The site on this target, an immunity MXAN-0049 domain-containing protein from Lachnospiraceae, poses a mixed chemical problem. Its strands and neighboring segments set greasy side chains among lysines, arginines and glutamates, so a binder has to cover nonpolar surface while accommodating the charges around it. The binder here is a 64-residue miniprotein with two helices.

Target sequence: MRYFLLKADKGYTYTPRIVNLHTQIDVRDLKKGSYYKIPKRFLLRIQSNPDTVYTDIITHPLFLISDKIKRVLEKYEPNLNYKEVILLDQEFGRAEKYHLPTLEELECLTPASVFNTDKSILHKIVIDINKSGDKCMFALGEVTNRYVIVRLDFVESMLRRGAKGFTLQEVETVKGGD

Starting binder: DLEKHKALIEELQRTAARELKDTLDAVRTGSKSKKEVKQMWKDYVRLPNIIAQLTVVYIQHKLQ

Folding the sequences together gives this model.
Amino acid sequence: MRYFLLKADKGYTYTPRIVNLHTQIDVRDLKKGSYYKIPKRFLLRIQSNPDTVYTDIITHPLFLISDKIKRVLEKYEPNLNYKEVILLDQEFGRAEKYHLPTLEELECLTPASVFNTDKSILHKIVIDINKSGDKCMFALGEVTNRYVIVRLDFVESMLRRGAKGFTLQEVETVKGGD
Amino acid sequence: DLEKHKALIEELQRTAARELKDTLDAVRTGSKSKKEVKQMWKDYVRLPNIIAQLTVVYIQHKLQ
């Protein structure tokens, strides 16, 4: 099975720019075991812009998915929980609902992966499929930055429904003992 | 835009009404633990605040 790193599509210049995130949540709680500290629902303000494009996937500063993506993800991951995040553009009077999935953080990186010194940047990702937990979407464990990995079948389902705002980088896979 | 904004407010109002009712029913019937009821209440009380913030913005734009 093929897996991909989910990246923001840099071709979308005017994606939502969240402001004052720290006033609403502690980003250190965006980890398995701490998601209970994040409110079930919260509102974030975005930098006001009449040209904002509300893509189906936002990757920074939070990983957020649209209703469209959530409906697909629910079919693959029926037990996954979500926080509801409303993005508000105050000056132009626009509000959009997104979801923050409380993803598993899987310790599936292999020694063939290449990091910088403090493990904040992955230059090469090599994952052990046997440690993927049969998840269609998960975060990489043992790294400081959030890297979201998606499985090919889930990717195809998103693309069939016209999901926009992301690009994909295929990641190398091994089956245990390599 | 304004119609979608209003629709979101109305959706959240319906959710708030349902969650308040569910919380009060849980208290009345004893069907949930004290910890569960506290969490239901904590989740609920955020909705009026969010609705108020969205409503202020909606009214400001409707009056322009």

Nothing here is measured in the laboratory: every structure and outcome is a computed prediction. Each mutant is compared with the parent sequence, the best design up to that point, and all substitutions are in the binder.

## Mutant 1

Q: E11, in helix 1, forms a salt bridge with target K97 and lies near the like-charged target E84. D1 grazes target R94, while K4 and K62 have no steady partners. With D1S, K4A, E11L and K62A, would predicted binding remain the same?

A: No, it would fall sharply, and no reliable bound arrangement emerges. Losing the salt bridge is a plausible cause, but four charges disappear together.

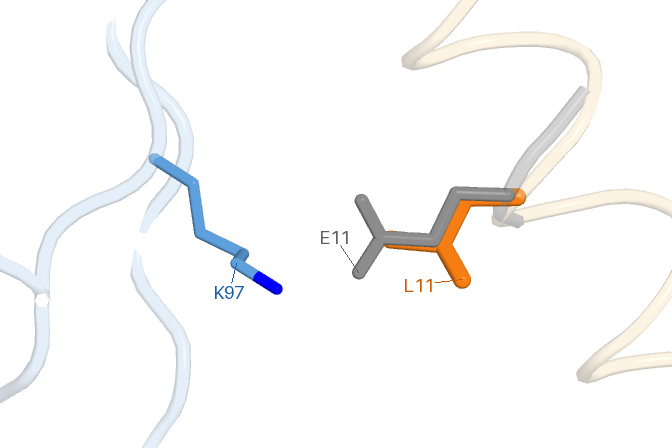
E11L is overlaid on the parent pose beside target K97, with the old side chain gray, the new one orange and target residues blue. Here and below, any dashes link polar atoms that lie close in one sampled model; the text goes by what most predictions agree on, which may be fewer bonds.

## Mutant 2

Q: E11R alone reverses the charge that pairs with target K97. What is the predicted binding verdict?

A: Strongly unfavorable, and the binder cannot be placed with confidence. Arginine might suit target E84, but repulsion from K97 probably matters more.

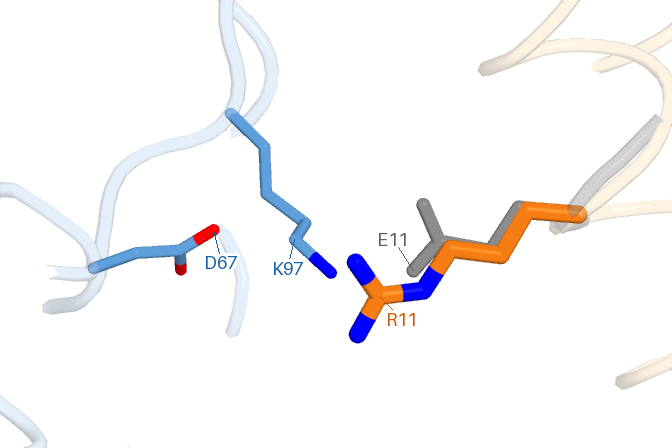
E11R is overlaid on the parent pose with target D67 and K97.

## Mutant 3

Q: K34, in helix 2, makes no lasting contact with the target. Which way does predicted affinity move with K34E?

A: It stays about where it is, and the parent sequence is kept. E34 also finds no partner, which likely explains why the charge reversal is tolerated. Elsewhere, D1 settles against target R94.

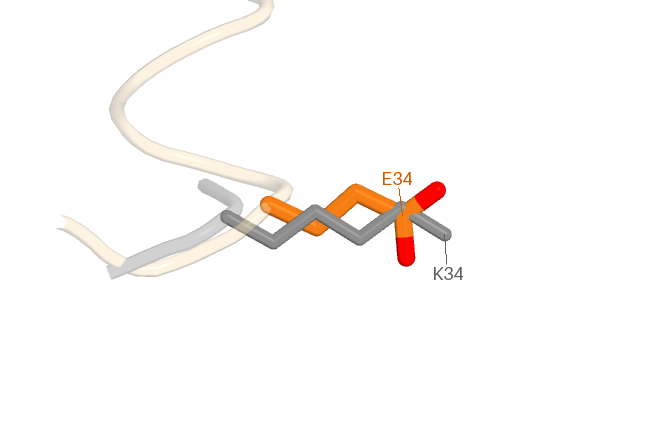
K34E is shown with no target residue near enough to draw.

## Mutant 4

Q: E11M puts a flexible, neutral side chain in place of the glutamate paired with target K97. Would modelled binding remain the same?

A: No, it would decrease. M11 rests against K97 but cannot pair with its charge. All three replacements tried here remove the salt bridge and appear in poorer designs, suggesting that the negative charge is what counts.

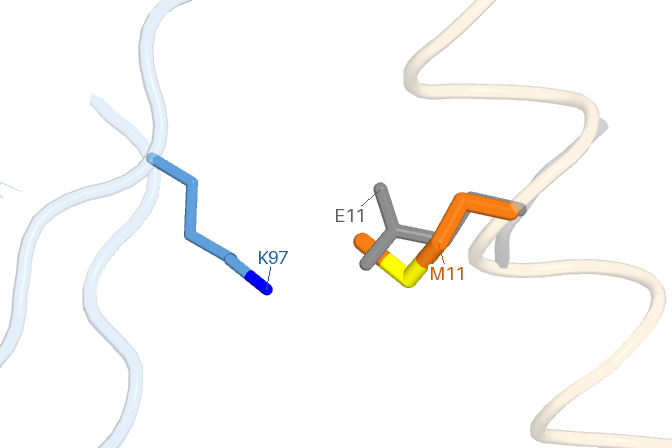
E11M is shown beside target K97.

## Mutant 5

Q: D1 skims target R94. In helix 2, R46 lies against target P39, V57 meets target L88 and Q90, and Q60 has no steady contact. What is the computed verdict on D1M, R46S, V57F and Q60R?

A: Unfavorable: weaker binding. M1 packs against target R94, F57 keeps valine's partners, R60 finds none, and H5 gains contact with target G93. The short S46 leaves target P39 and only brushes target R41, a possible cost that is not isolated here.

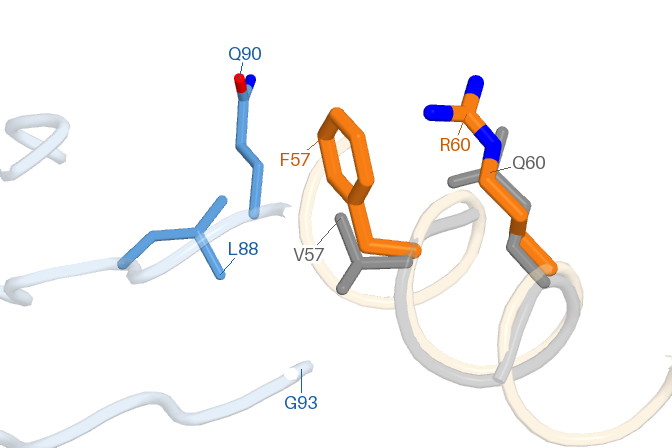
V57F and Q60R are shown with target L88, Q90 and G93.

## Mutant 6

Q: In helix 1, L8 contacts target A95 and K97, L12 contacts target I86, and E19 forms salt bridges with target K40 and R41. In helix 2, L47 leans on target R41. Where does predicted affinity go with L8D, L12M, E19A and L47F?

A: Steeply downward, with no dependable model of the complex. Putting a charge at a packing position and removing the E19 salt bridges could each hurt, but their effects cannot be separated.

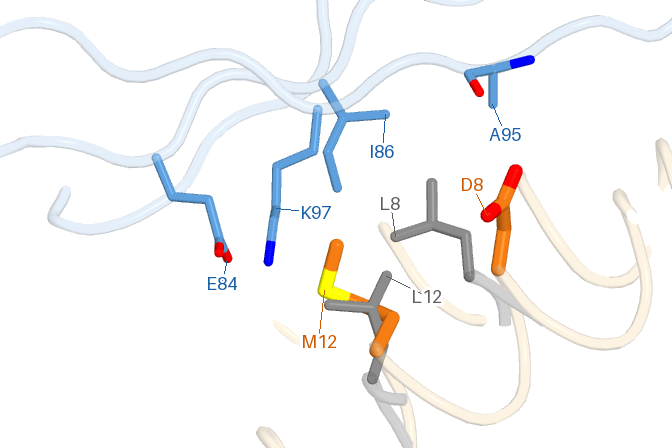
L8D and L12M are overlaid on the parent pose with target E84, I86, A95 and K97.

## Mutant 7

Q: H5, in helix 1, hydrogen-bonds to the backbone of target G93 and packs against target A95. If H5L were the only difference, would predicted binding remain the same?

A: No, it would increase, and H5L enters the parent sequence. L5 gives up the hydrogen bond and lies against G93. Glycine has no side chain to shield its backbone, and a nonpolar cover may suit that flat surface better than a polar ring.

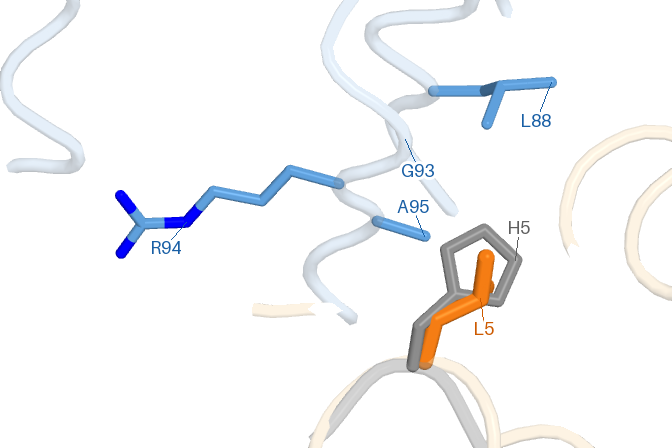
H5L is shown with target L88, G93, R94 and A95.

## Mutant 8

Q: L47 rests on target R41. What is the modelled verdict on L47Y?

A: Indifferent: no real change, so L47 stays. Y47 keeps the packing and hydrogen-bonds to target R41 and E84, while R46 gains contact with target R41 and L54 with target I86. However, L12 leaves I86 and E19 loses its salt bridge to target K40. The gains and losses may cancel.

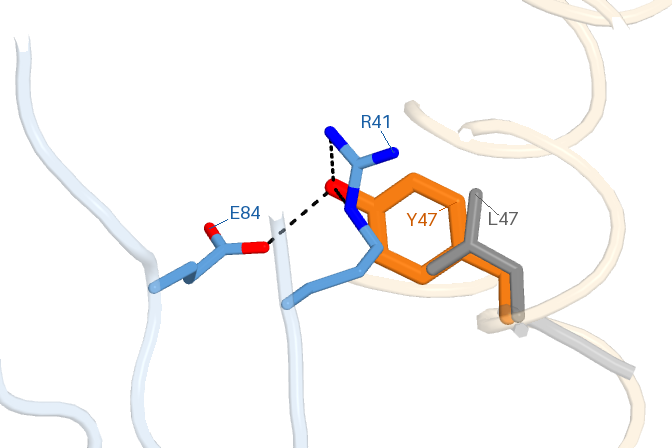
L47Y is shown with target R41 and E84.

## Mutant 9

Q: Along helix 2, D43 packs against target K40 and makes a backbone hydrogen bond with target R41. R46 meets target P39, L47 meets target R41, and V57 meets target L88 and Q90. Which way does computed affinity move with D43A, R46L, L47E and V57G?

A: Far downward, leaving no trustworthy bound structure. Glycine removes valine's packing and tends to loosen helices, but any of these altered contact positions could contribute.

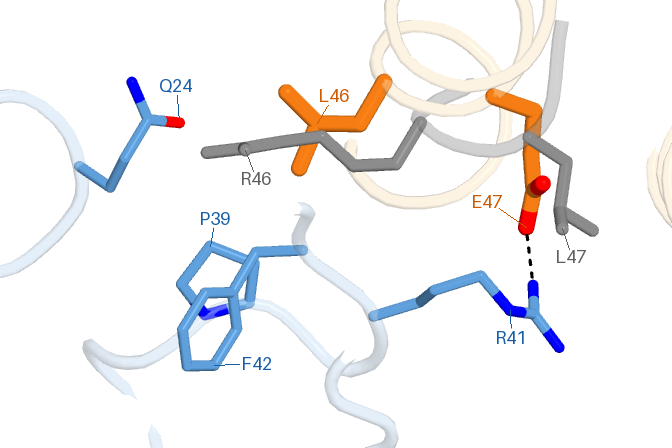
R46L and L47E are shown with target Q24, P39, R41 and F42.

## Mutant 10

Q: L5 covers target G93. With L5F, would predicted binding remain the same?

A: Yes, roughly, and leucine is retained. F5 spreads over target L88, G93, R94 and A95, while Q53 gains packing with target L43 and L54 with target I86. The extra contact brings no clear benefit, perhaps because leucine already provides enough nonpolar cover.

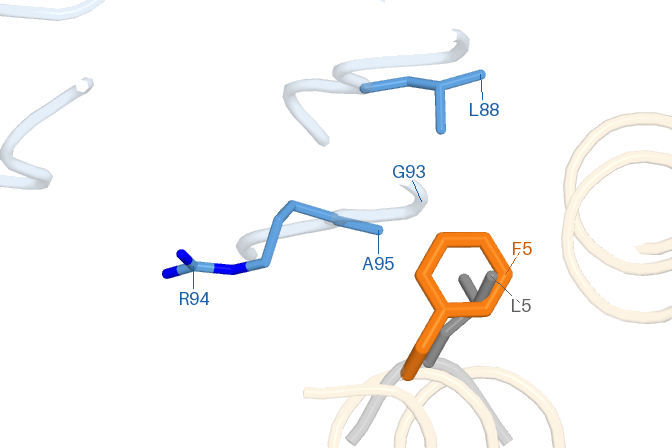
L5F is shown with target L88, G93, R94 and A95.

## Mutant 11

Q: D43 sits against target K40 and has a backbone hydrogen bond with target R41. What is the predicted verdict on D43L?

A: Unfavorable: much weaker binding. L43 of the binder scarcely reaches K40, and the hydrogen bond is gone. A small acidic residue probably suits this positively charged spot better than a greasy one.

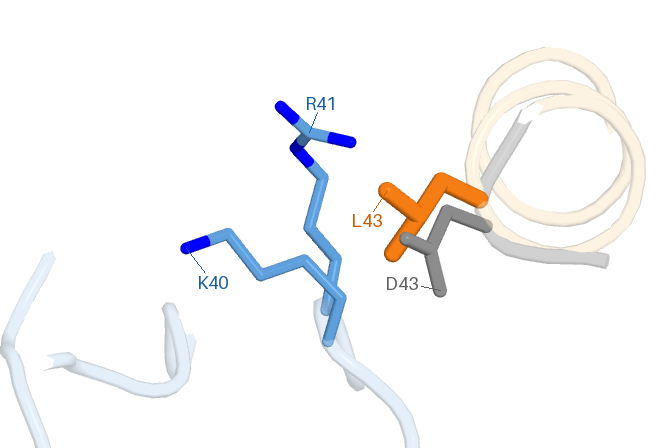
D43L is shown with target K40 and R41.

## Mutant 12

Q: L47 contacts target R41, I50 spans target R41, F42 and L43, and Q53 grazes target L43. Late in helix 2, H61 hydrogen-bonds to the backbone of target Q90, E91 and G93 and packs against target E91, F92 and G93. Where does modelled affinity go with L47E, I50L, Q53I and H61S?

A: Sharply downward. E47 gains a salt bridge to target R41, but E19 loses its own. L50 adds target I86, I53 only brushes target L43 and L88, and L8 and L12 switch partners. S61 keeps just faint contacts and none of histidine's hydrogen bonds, a likely cost, though it is not tested alone.

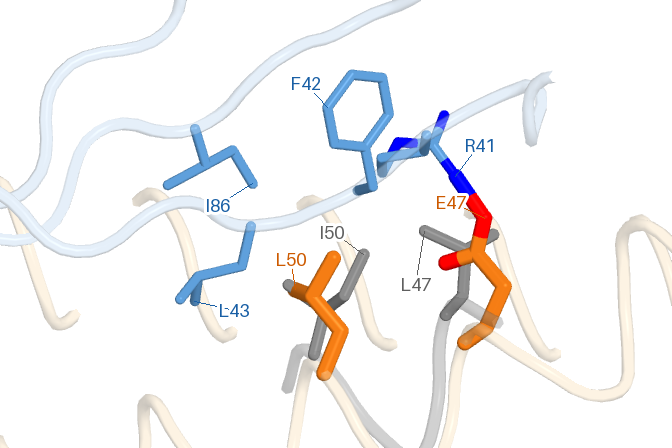
I50L and L47E are shown with target R41, F42, L43 and I86.

## Mutant 13

Q: In helix 2, L54 packs against target L43 and L88, while K34, P48 and A52 have no steady target contacts. With K34E, P48V, A52G and L54M, would predicted binding remain the same?

A: No, it would increase, and all four join the parent sequence. M54 contacts target L43 and I86, Q53 gains a hydrogen bond to target R45, and L12 loses its packing on I86. The other new residues still lack partners. Flexible methionine may fit the nonpolar patch better, or removing proline may steady the helix. Only K34E has been tried alone, with little effect.

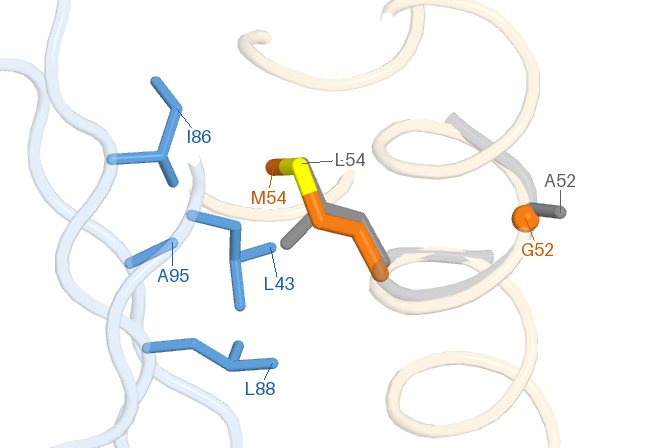
L54M and A52G are shown with target L43, I86, L88 and A95.

## Mutant 14

Q: At the start of the binder, D1 grazes target G93 and R94, L2 grazes G93, L5 covers G93, and L8 meets target A95. What is the computed verdict on D1N, L2W, L5F and L8Y?

A: Heavily unfavorable, with no convincing placement on the target. L5F is tolerated alone in an earlier parent, so suspicion falls on the other substitutions or on crowding among three aromatic side chains.

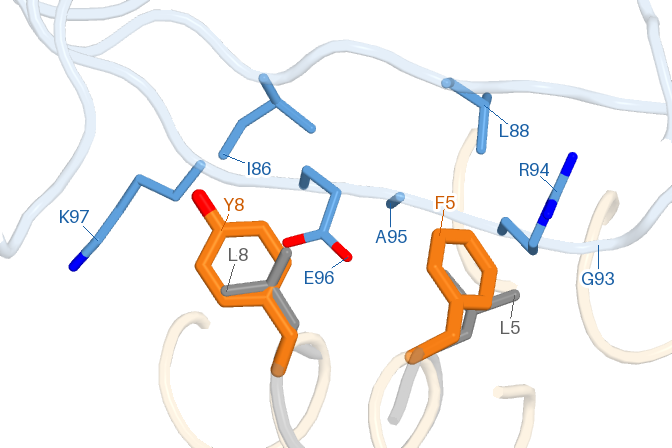
L8Y and L5F are overlaid on the parent pose with target I86, L88 and G93 through K97.

## Mutant 15

Q: L5 lies on target G93 and R46 on target P39, while D25 and E34 make no lasting target contacts. Which way does predicted affinity move with L5H, D25E, E34K and R46Q?

A: Downward. H5 packs against target G93 and A95 and hydrogen-bonds to the A95 backbone, Q46 bonds to the backbone of target R41, and L8 gains target E96 and K97. E25 and K34 find no partners. Meanwhile, Q53 loses its bond to target R45 and M54 leaves target L43. The decline fits the earlier preference for leucine at position 5, though other substitutions may share the blame.

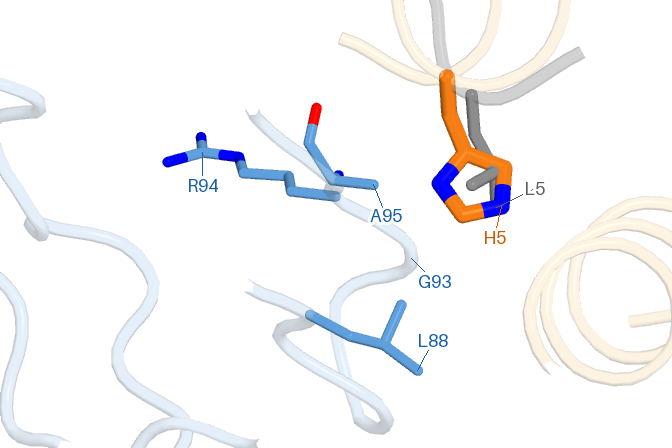
L5H is shown with target L88, G93, R94 and A95.

## Mutant 16

Q: D1 skims target G93 and R94, L12 skims target I86, E19 pairs with target K40 and R41, and R46 rests on target P39. With D1Y, L12F, E19I and R46Y, would modelled binding remain the same?

A: No, it would drop greatly. Y1 packs against target R94, F12 against target I86, and Y46 against target P39, R41 and F42. Yet I19 has no salt bridges, M54 loses target L43 and I86, and like charges approach: E11 nears target E84, and R18 nears target R41. The added aromatic contact apparently cannot offset these costs.

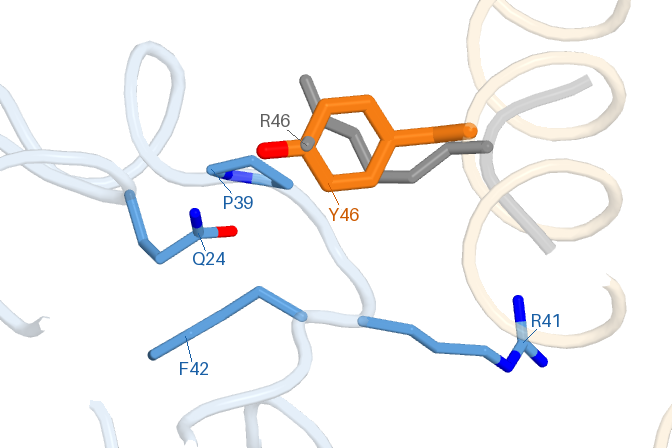
R46Y is shown with target Q24, P39, R41 and F42.

## What the target wants

The best design is mutant 13, which carries H5L, K34E, P48V, A52G and L54M. It is predicted to bind far better than the starting binder, with a confidently modelled interface.

Final binder: DLEKLKALIEELQRTAARELKDTLDAVRTGSKSEKEVKQMWKDYVRLVNIIGQMTVVYIQHKLQ

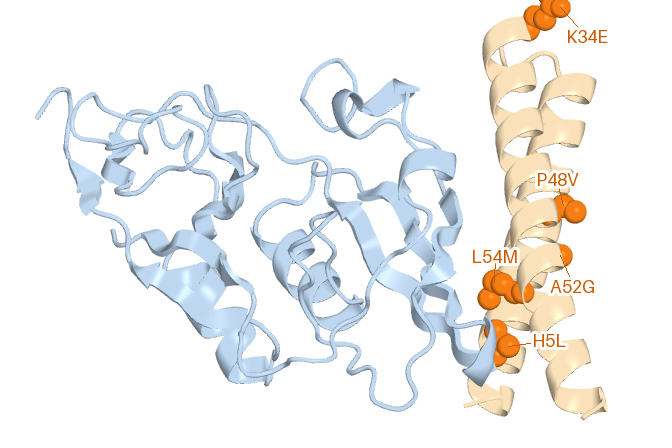
The final complex shows the target in pale blue, the binder in pale orange and the side chains that differ from the start as orange spheres.

The predictions favor acidic side chains facing the target's basic ones: E11 at K97, D43 at K40, and E19 at K40 and R41. Single substitutions support the first two, while the evidence for E19 comes from combined changes. Binder K4 adds a salt bridge to target E96.

They also favor nonpolar packing, with L5 (or phenylalanine) on target G93, L8 on target A95, L47 (or tyrosine) on target R41, I50 across target R41 to L43, M54 on target L43 and I86, and V57 on target L88 and Q90. R46 rests on target P39, Q53 hydrogen-bonds to target R45, and H61 bonds to the backbone of target Q90, E91 and G93. Of these, only positions 5 and 47 are tested individually.

The predictions argue against removing or reversing the interface's negative charges and, less certainly, against shrinking H61 or crowding the start of helix 1 with aromatics. Extra contacts alone do not ensure stronger predicted binding, especially when they displace existing ones.